The target is a DUF2442 domain-containing protein from Bacillota.

Target sequence: MNGRKIISAEINDGNPNAINVKLDNGVLLMLELTPKLHDPKFAEIQTLHLPRTDGSRVYWTNGASLSLDALMALLTDETGSENNT

Starting binder: SSPSVIVLAIPLEDENDKMRRVVALATVRDGKLTLYKIVGGKLHETEYDVDPNISLSGVFKFVMEIYRKKFIKTDNKLLIEYLYKNYIDN

Predicted structure:
């Protein structure tokens, strides 16, 4: 992912557990955050916080954040666990 | 202009009635949705006609309906590798 930048992040209007992340080359990722909900900070974001980006990550005002690598890792985690093993 | 490339993680029941997430890679252009799958190590493309003005939530629902009607086991790891090589690292 070297050099790839996030240009926007927003809540998915059809799935409240998902965010839409747009990259600078026009790729759109619709990423379900269910694997992260074991972390209390992520459990809060569905109703209380809007996603934001600084170009390298998506973050929320409660301190939750996901780098682009962490966002892409959501695609592989089938059990709701990430980076625990 | 840039192609609209959409990557979705879809919650589906597998053949053992266990909830899994299936990664779907789709492109949408000019009223066509192309769904990409890797089955048996090979890339498969299936094209569908869609509303030219389909929304992102509409794409999600459309792809969900395709997979819900017929569970299609795909190789998530290889599809993600394809995504990296063709759309993320380029």
């Amino acid at each position: 992912m070297n050099g790839r930048k996030i240009i926007s992040a927003e809540i998915n209007d059809g799935n409240p557990n998902a965010i839409n992340v747009k990259l600078d080359n026009g790729v759109l990722l619709m990423l379900e955050l269910t694997p992260k909900l074991h972390d209390p900070k992520f459990a809060e974001i569905q109703t209380l916080h809007l996603p934001r980006t600084d170009g390298s990550r998506v973050y929320w005002t409660n301190g939750a954040s996901l780098s682009l690598d962490a966002l892409m890792a959501l695609l592989t985690d089938e059990t709701g666990s990430e980076n625990n093993t | 202009s840039s192609p609209s490339v959409i990557v979705l993680a879809i919650p589906l029941e597998d053949e053992n009635d266990k909830m899994r997430r299936v990664v779907a890679l789709a492109t949408v252009r000019d009223g066509k949705l192309t769904l990409y799958k890797i089955v048996g190590g090979k890339l498969h493309e299936t094209e569908y006609d869609v509303d030219p003005n389909i929304s992102l939530s509409g794409v999600f629902k459309f792809v969900m309906e395709i997979y819900r009607k017929k569970f299609i086991k795909t190789d998530n790891k290889l599809l993600i590798e394809y995504l990296y090589k063709n759309y993320i690292d380029n």

All structures and binding outcomes here are computed predictions, and none has been measured.

Problem: With glutamate in place of the binder's Val5, tyrosine in place of Ala9 and threonine in place of Tyr84, does it bind more or less avidly?

Solution: Apparently neither; predicted binding looks unchanged, and the starting binder remains the current lead. Val5 lay against target Val27, Ala9 grazed target Met30 and Tyr84 met target Met72. The candidate cannot be placed reliably, so contacts offer no explanation.

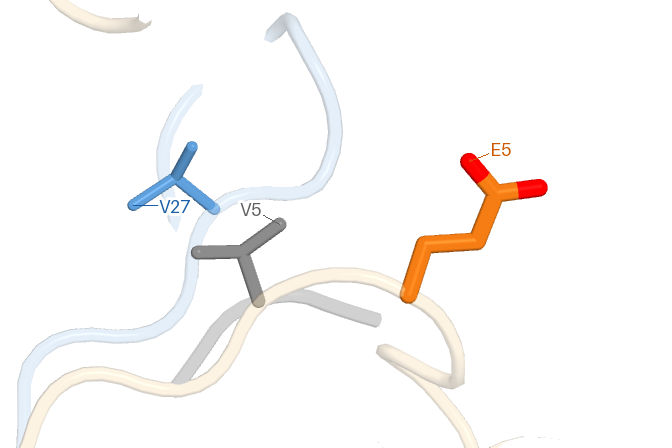
Glutamate in place of Val5, overlaid on the earlier pose near target Val27, with the old side chain gray, the new orange and target residues blue. Dashes in these pictures mark polar contacts in a single prediction; the discussion ignores those that don't recur across predictions.

Problem: Do aspartate in place of Leu56 and phenylalanine in place of Tyr87 leave binding unchanged?

Solution: No, predicted binding goes up, and both swaps are kept. Asp56 still touches target Leu28 and adds a salt bridge to target Lys22, perhaps outweighing repulsion from target Glu10. Phe87 keeps a backbone hydrogen bond to target Asn25 but leaves target Val27. Neither swap can take sole credit.

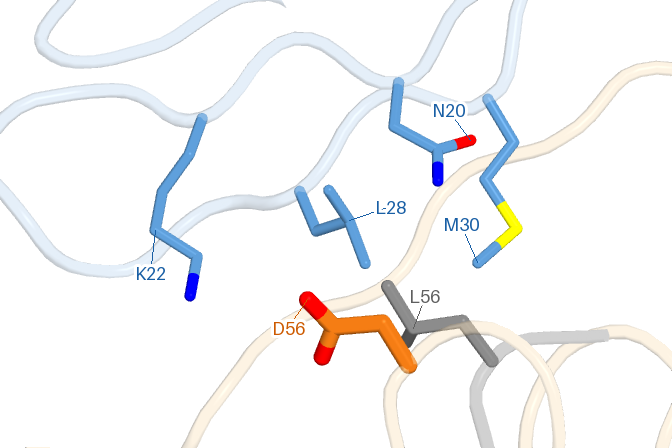
Aspartate in place of Leu56, with target Lys22 and Leu28.

Problem: With tryptophan in place of both Leu8 and Arg21, would you call the binder stronger or weaker?

Solution: Neither; it is predicted to be comparable, so the current lead stays. Trp8 rests on target Met30 as leucine did. Trp21 loses a hydrogen bond to the backbone of target Leu74 but lies against target Glu32, Pro35 and Asp77, which may compensate.

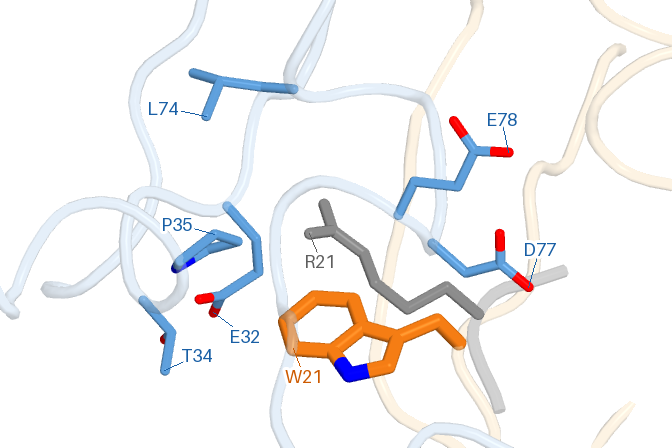
Tryptophan in place of Arg21, with target Glu32, Pro35, Leu74 and Asp77.

Problem: With isoleucine in place of Val5 and tryptophan in place of Leu8, does the candidate bind more or less avidly?

Solution: Neither, by prediction, and the swaps are dropped. Ile5 still meets target Val27 and Trp8 target Met30, so the extra bulk finds no new partner.

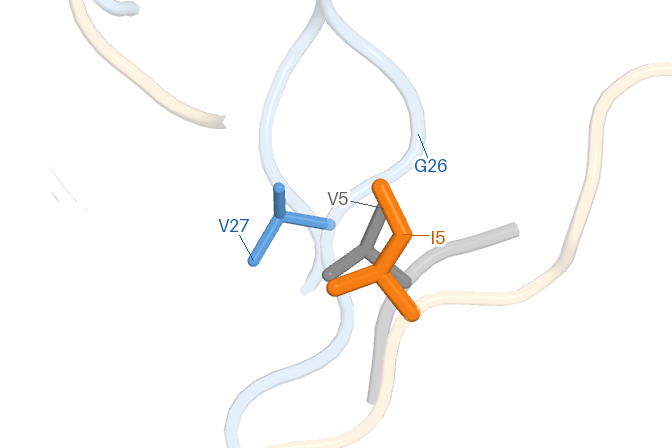
Isoleucine in place of Val5, with target Gly26 and Val27.

Problem: Do glutamine in place of Ser57 and leucine in place of Phe60 leave binding unchanged?

Solution: No, predicted binding rises sharply, and this becomes the current lead. Serine hydrogen-bonded only to target Asp13; the longer glutamine also reaches the target's Glu10, Asn20 and Ile11 backbone. Leu60 keeps target Met30 and adds target Asn20 and Leu28, while binder Lys61 gains a salt bridge to target Asp13. Both swaps may contribute.

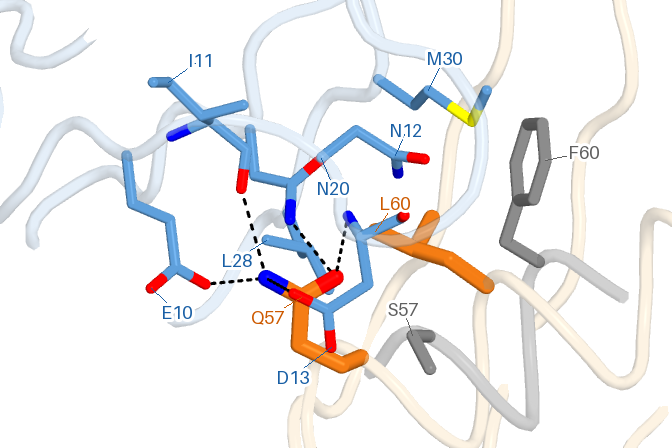
Glutamine in place of Ser57 and leucine in place of Phe60, with target Asp13, Asn20, Leu28 and Met30.

Problem: Would glutamate in place of Gln57 and methionine in place of Leu60 make a stronger or weaker binder?

Solution: Much weaker, as modelled, so neither is kept. Met60 preserves leucine's contacts, but Glu57 loses glutamine's hydrogen bonds and brings negative charge near target Asp13, whose salt bridge to binder Lys61 disappears. Repulsion is a likely contributor.

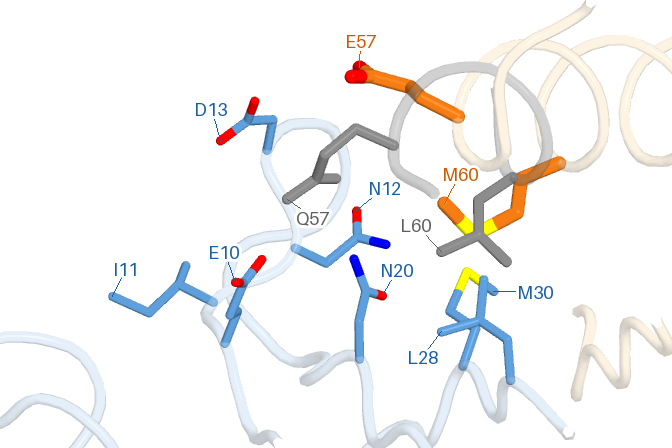
Glutamate in place of Gln57 and methionine in place of Leu60, with target Asp13, Asn20, Leu28 and Met30.

Problem: With tyrosine in place of Ile6, phenylalanine in place of Ile10 and valine in place of Ile80, is binding more or less avid?

Solution: Far more avid, the prediction suggests, and all three join the current lead. Tyr6 settles on target Leu28 and Phe10 on target Met30, hydrophobic residues the isoleucines only grazed. Val80 keeps target Leu75 and Thr76. Target Glu32 gains backbone hydrogen bonds with binder Ala9 and Arg21, plus a salt bridge with the latter, though binder Gln57 loses some bonds. The rings may seat the strand better, but no swap is isolated.

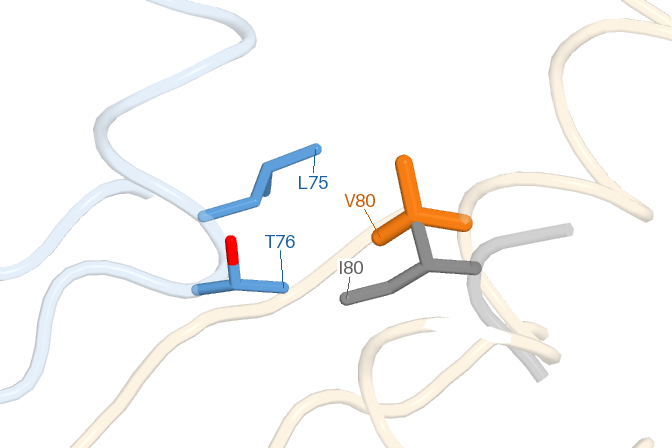
Valine in place of Ile80, with target Leu75 and Thr76.

Problem: Do asparagine in place of Arg21, histidine in place of Leu60 and leucine in place of Ile88 leave binding unchanged?

Solution: No, computed binding goes down, and the current lead stands. Arg21 paired with target Glu32 and bonded to the target backbone at Glu32, Leu74, Leu75 and Asp77; the short, neutral asparagine retains only the Leu75 bond. His60 loses target Leu28. These losses seem to outweigh Leu88's new contact with target Met72.

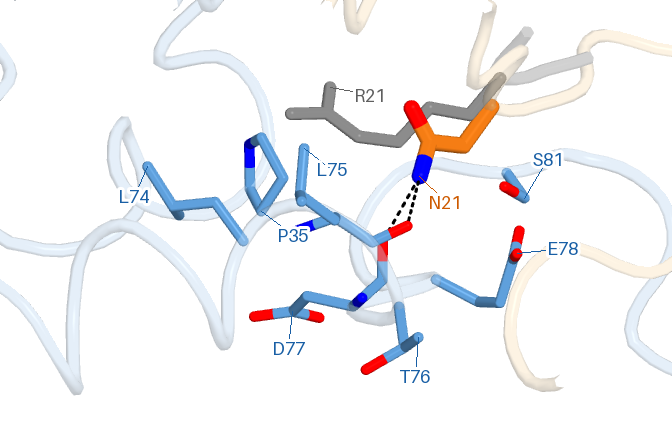
Asparagine in place of Arg21, with target Pro35, Leu74, Leu75 and Asp77.

Problem: With isoleucine in place of Ala9 and valine in place of Asp56, would you expect a stronger or weaker binder?

Solution: Much weaker, by prediction, so both are discarded. Ile9 touches more of the target but loses its backbone bond to target Glu32, which also parts from binder Arg21. Bulk here may disturb the paired strands. Val56 keeps target Leu28, though removing the charge could also matter.

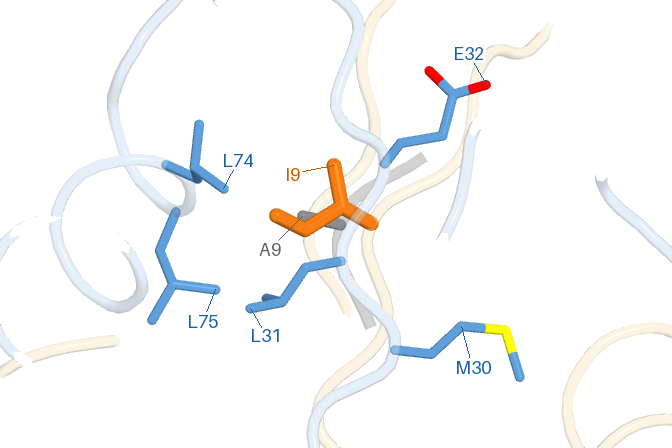
Isoleucine in place of Ala9, with target Leu31, Glu32, Leu74 and Leu75.

Problem: With tryptophan in place of Tyr6, arginine in place of Ala9 and serine in place of Met19, does the candidate bind more or less avidly?

Solution: Far less avidly, as modelled, and it is set aside. Trp6 keeps target Leu28, and Met19 had little contact to lose. Arg9 bonds to the target backbone at Leu74, Leu75 and Asp77, possibly competing with binder Arg21, which loses target Glu32. Binder Phe10 also leaves target Met30.

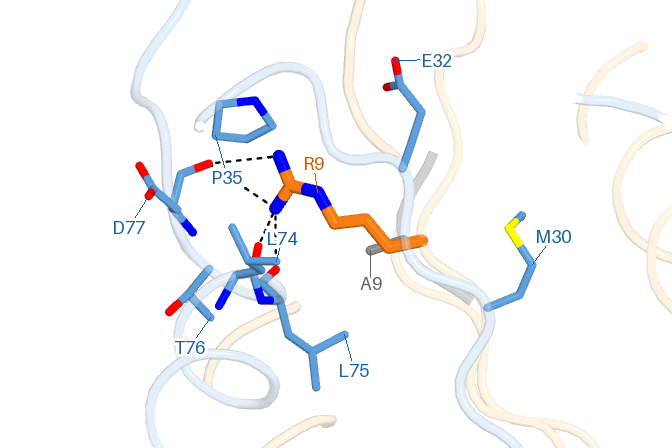
Arginine in place of Ala9, with target Glu32, Leu74, Leu75 and Asp77.

Problem: Do leucine in place of Asp56 and lysine in place of Leu60 leave binding unchanged?

Solution: No, predicted binding falls, and neither is retained. Both positions lose target Leu28: Leu56 shifts to target Asn20, and Lys60 keeps only target Met30. Lysine's charge probably suits this hydrophobic patch poorly.

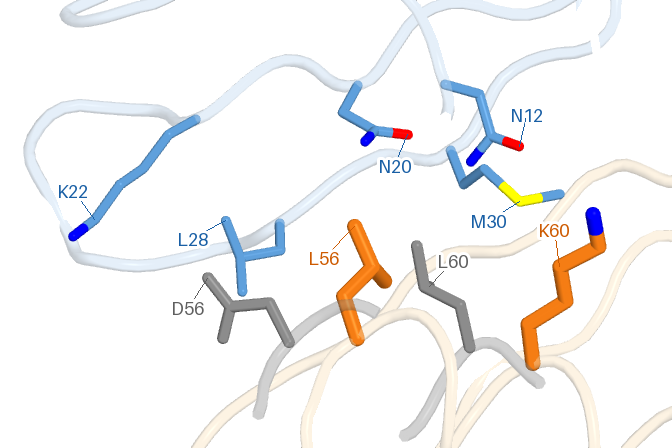
Leucine in place of Asp56 and lysine in place of Leu60, with target Asn20, Leu28 and Met30.

Problem: Would arginine in place of Tyr6 and alanine in place of Val80 give a stronger or weaker binder?

Solution: Weaker, as computed, so the current lead holds. Arg6 still lies on target Leu28, but the smaller Ala80 keeps target Leu75 without reaching target Thr76, and binder Phe10 loses target Met30. Thinner packing may explain the decline.

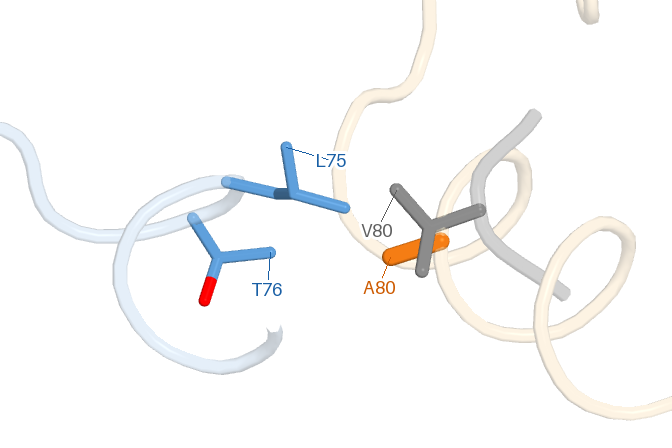
Alanine in place of Val80, with target Leu75 and Thr76.

Problem: With histidine in place of Phe10 and phenylalanine in place of Gln57, is binding more or less avid?

Solution: Less avid, by prediction, and both are dropped. His10 trades packing against target Met30 for a bond to its backbone and contact with target Glu32. Phe57 meets target Gly14, but its ring cannot replace glutamine's hydrogen bonds to target Asn12 and Asp13. Either change could be costly.

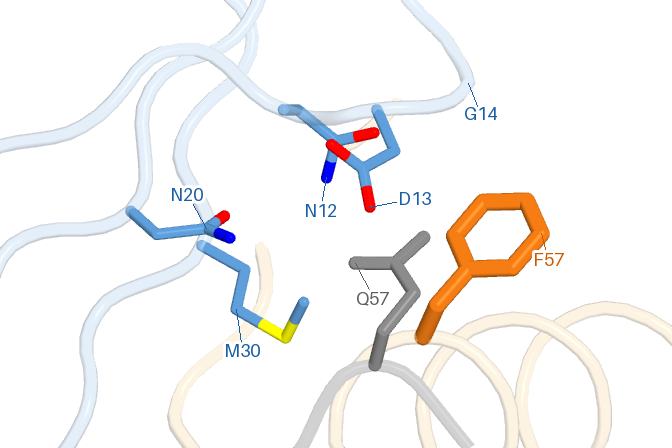
Phenylalanine in place of Gln57, with target Asn12, Asp13 and Gly14.

Problem: Do tryptophan in place of Val5 and alanine in place of Phe10 leave binding unchanged?

Solution: No, modelled binding drops steeply, and the current lead stays. Trp5 keeps valine's contacts and Ala10 touches target Met30 and Glu32, so local contacts explain little. Binder Arg21 loses target Glu32 and Pro35, suggesting an indirect cost.

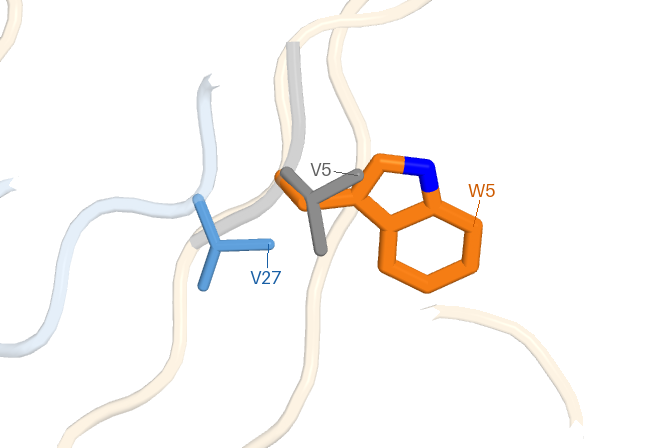
Tryptophan in place of Val5, with target Val27.

Problem: With aspartate in place of Arg21 and methionine in place of Gln57, would you call the result stronger or weaker?

Solution: Much weaker, by prediction, so neither carries forward. Both new residues merely brush the target, forfeiting the old hydrogen bonds and the salt bridge to target Glu32. Aspartate is probably too short, and its charge unsuited to that acidic neighbourhood.

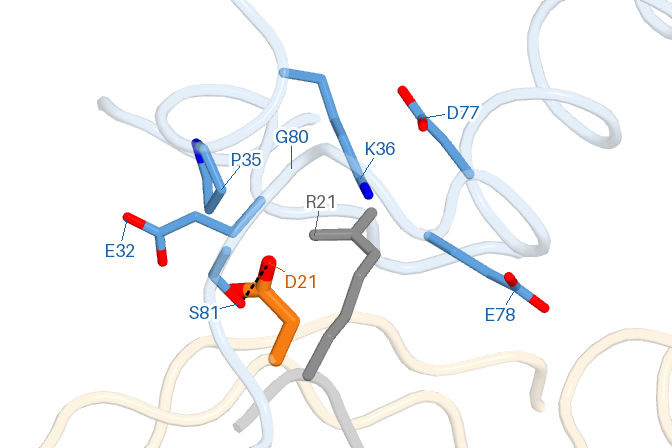
Aspartate in place of Arg21, with target Glu32, Pro35, Lys36 and Asp77.

Problem: With alanine in place of Val5, tyrosine in place of Leu60 and threonine in place of Val80, does the candidate bind more or less avidly?

Solution: Less avidly, as computed, and it is not kept. Ala5 loses target Val27, Tyr60 target Leu28 and Thr80 target Thr76. New contacts from binder Pro3 and Ser4 apparently cannot make up for the lost packing.

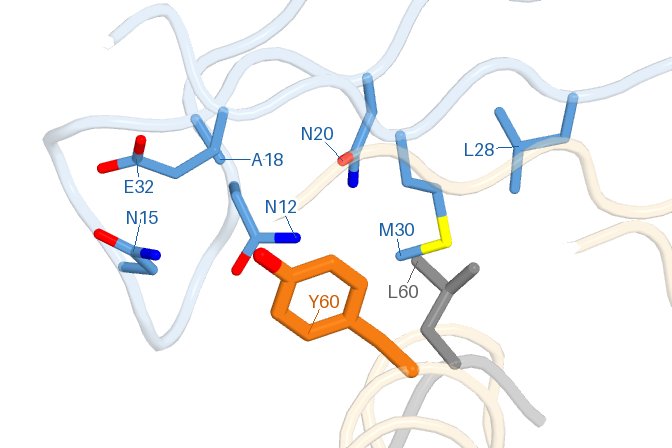
Tyrosine in place of Leu60, with target Asn20, Leu28 and Met30.

Problem: Do lysine in place of Gln57 and tyrosine in place of Ile88 leave binding unchanged?

Solution: Yes, predicted binding is about the same, and the current lead remains. Lys57 exchanges hydrogen bonds for a salt bridge to target Asp13. Tyr88 leaves target Met1 and Val27 to lie against target Arg4, Leu23 and Met72. Gains and losses may cancel.

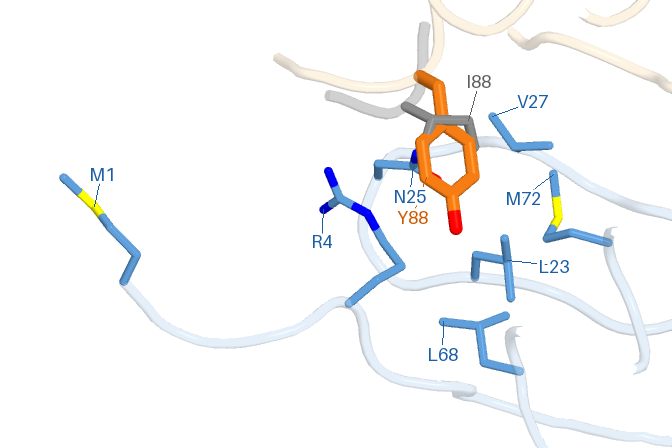
Tyrosine in place of Ile88, with target Met1, Arg4, Leu23, Val27 and Met72.

Problem: Would tyrosine in place of Gln57 and leucine in place of Lys77 make the binder stronger or weaker?

Solution: Weaker, as modelled, so both are discarded. Leu77 gains firmer contact with target Thr76, but Tyr57 gives up bonds to target Asn12 and Asp13 to rest on target Gly14. Binder Phe10, Leu60 and Met64 also lose contacts, which probably adds to the cost.

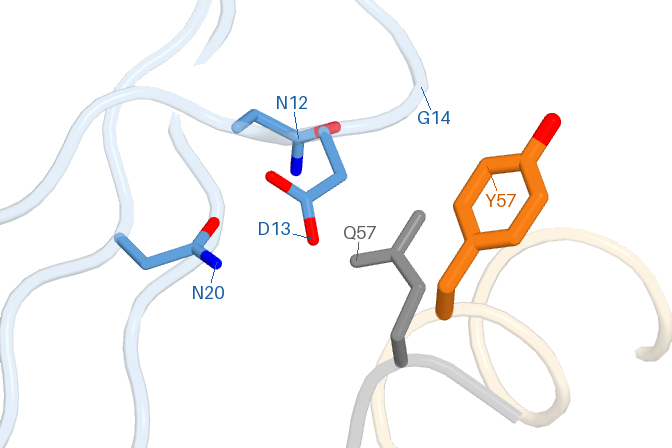
Tyrosine in place of Gln57, with target Asn12, Asp13 and Gly14.

The best design overall carries Tyr6, Phe10, Asp56, Gln57, Leu60, Val80 and Phe87. It has a confidently modelled interface and is predicted to bind far better than the start.

Final binder: SSPSVYVLAFPLEDENDKMRRVVALATVRDGKLTLYKIVGGKLHETEYDVDPNISDQGVLKFVMEIYRKKFIKTDNKLLVEYLYKNFIDN

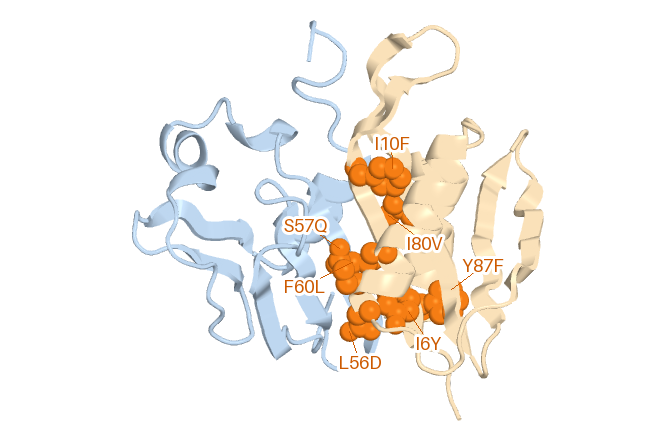
The final complex, with the target pale blue, the binder pale orange and side chains that differ from the start as orange spheres.

The predictions favor a binder strand whose Val5, Val7 and Ala9 pair with the target backbone at Leu28, Met30 and Glu32. Around it, they favor hydrophobic cover: aromatic Tyr6 and Phe10, together with Leu60, over target Leu28 and Met30, and valine or isoleucine at binder position 80 against target Leu75 and Thr76.

The favored polar anchors are binder Arg21, reaching target Glu32 and the backbone around target Leu75, and binder Gln57 beside target Asn12 and Asp13. Lysine at 57 appears tolerable, as does tryptophan at 21 in an earlier design. Aspartate is favored at binder position 56, although its salt bridge is absent from the final model.

Because swaps are always combined, these preferences are inferences. On the binder, the predictions argue against bulk at 9, acidic or short residues at 21, acidic or hydrophobic residues at 57, polar or aromatic residues at 60, and smaller or more polar residues at 10 and 80.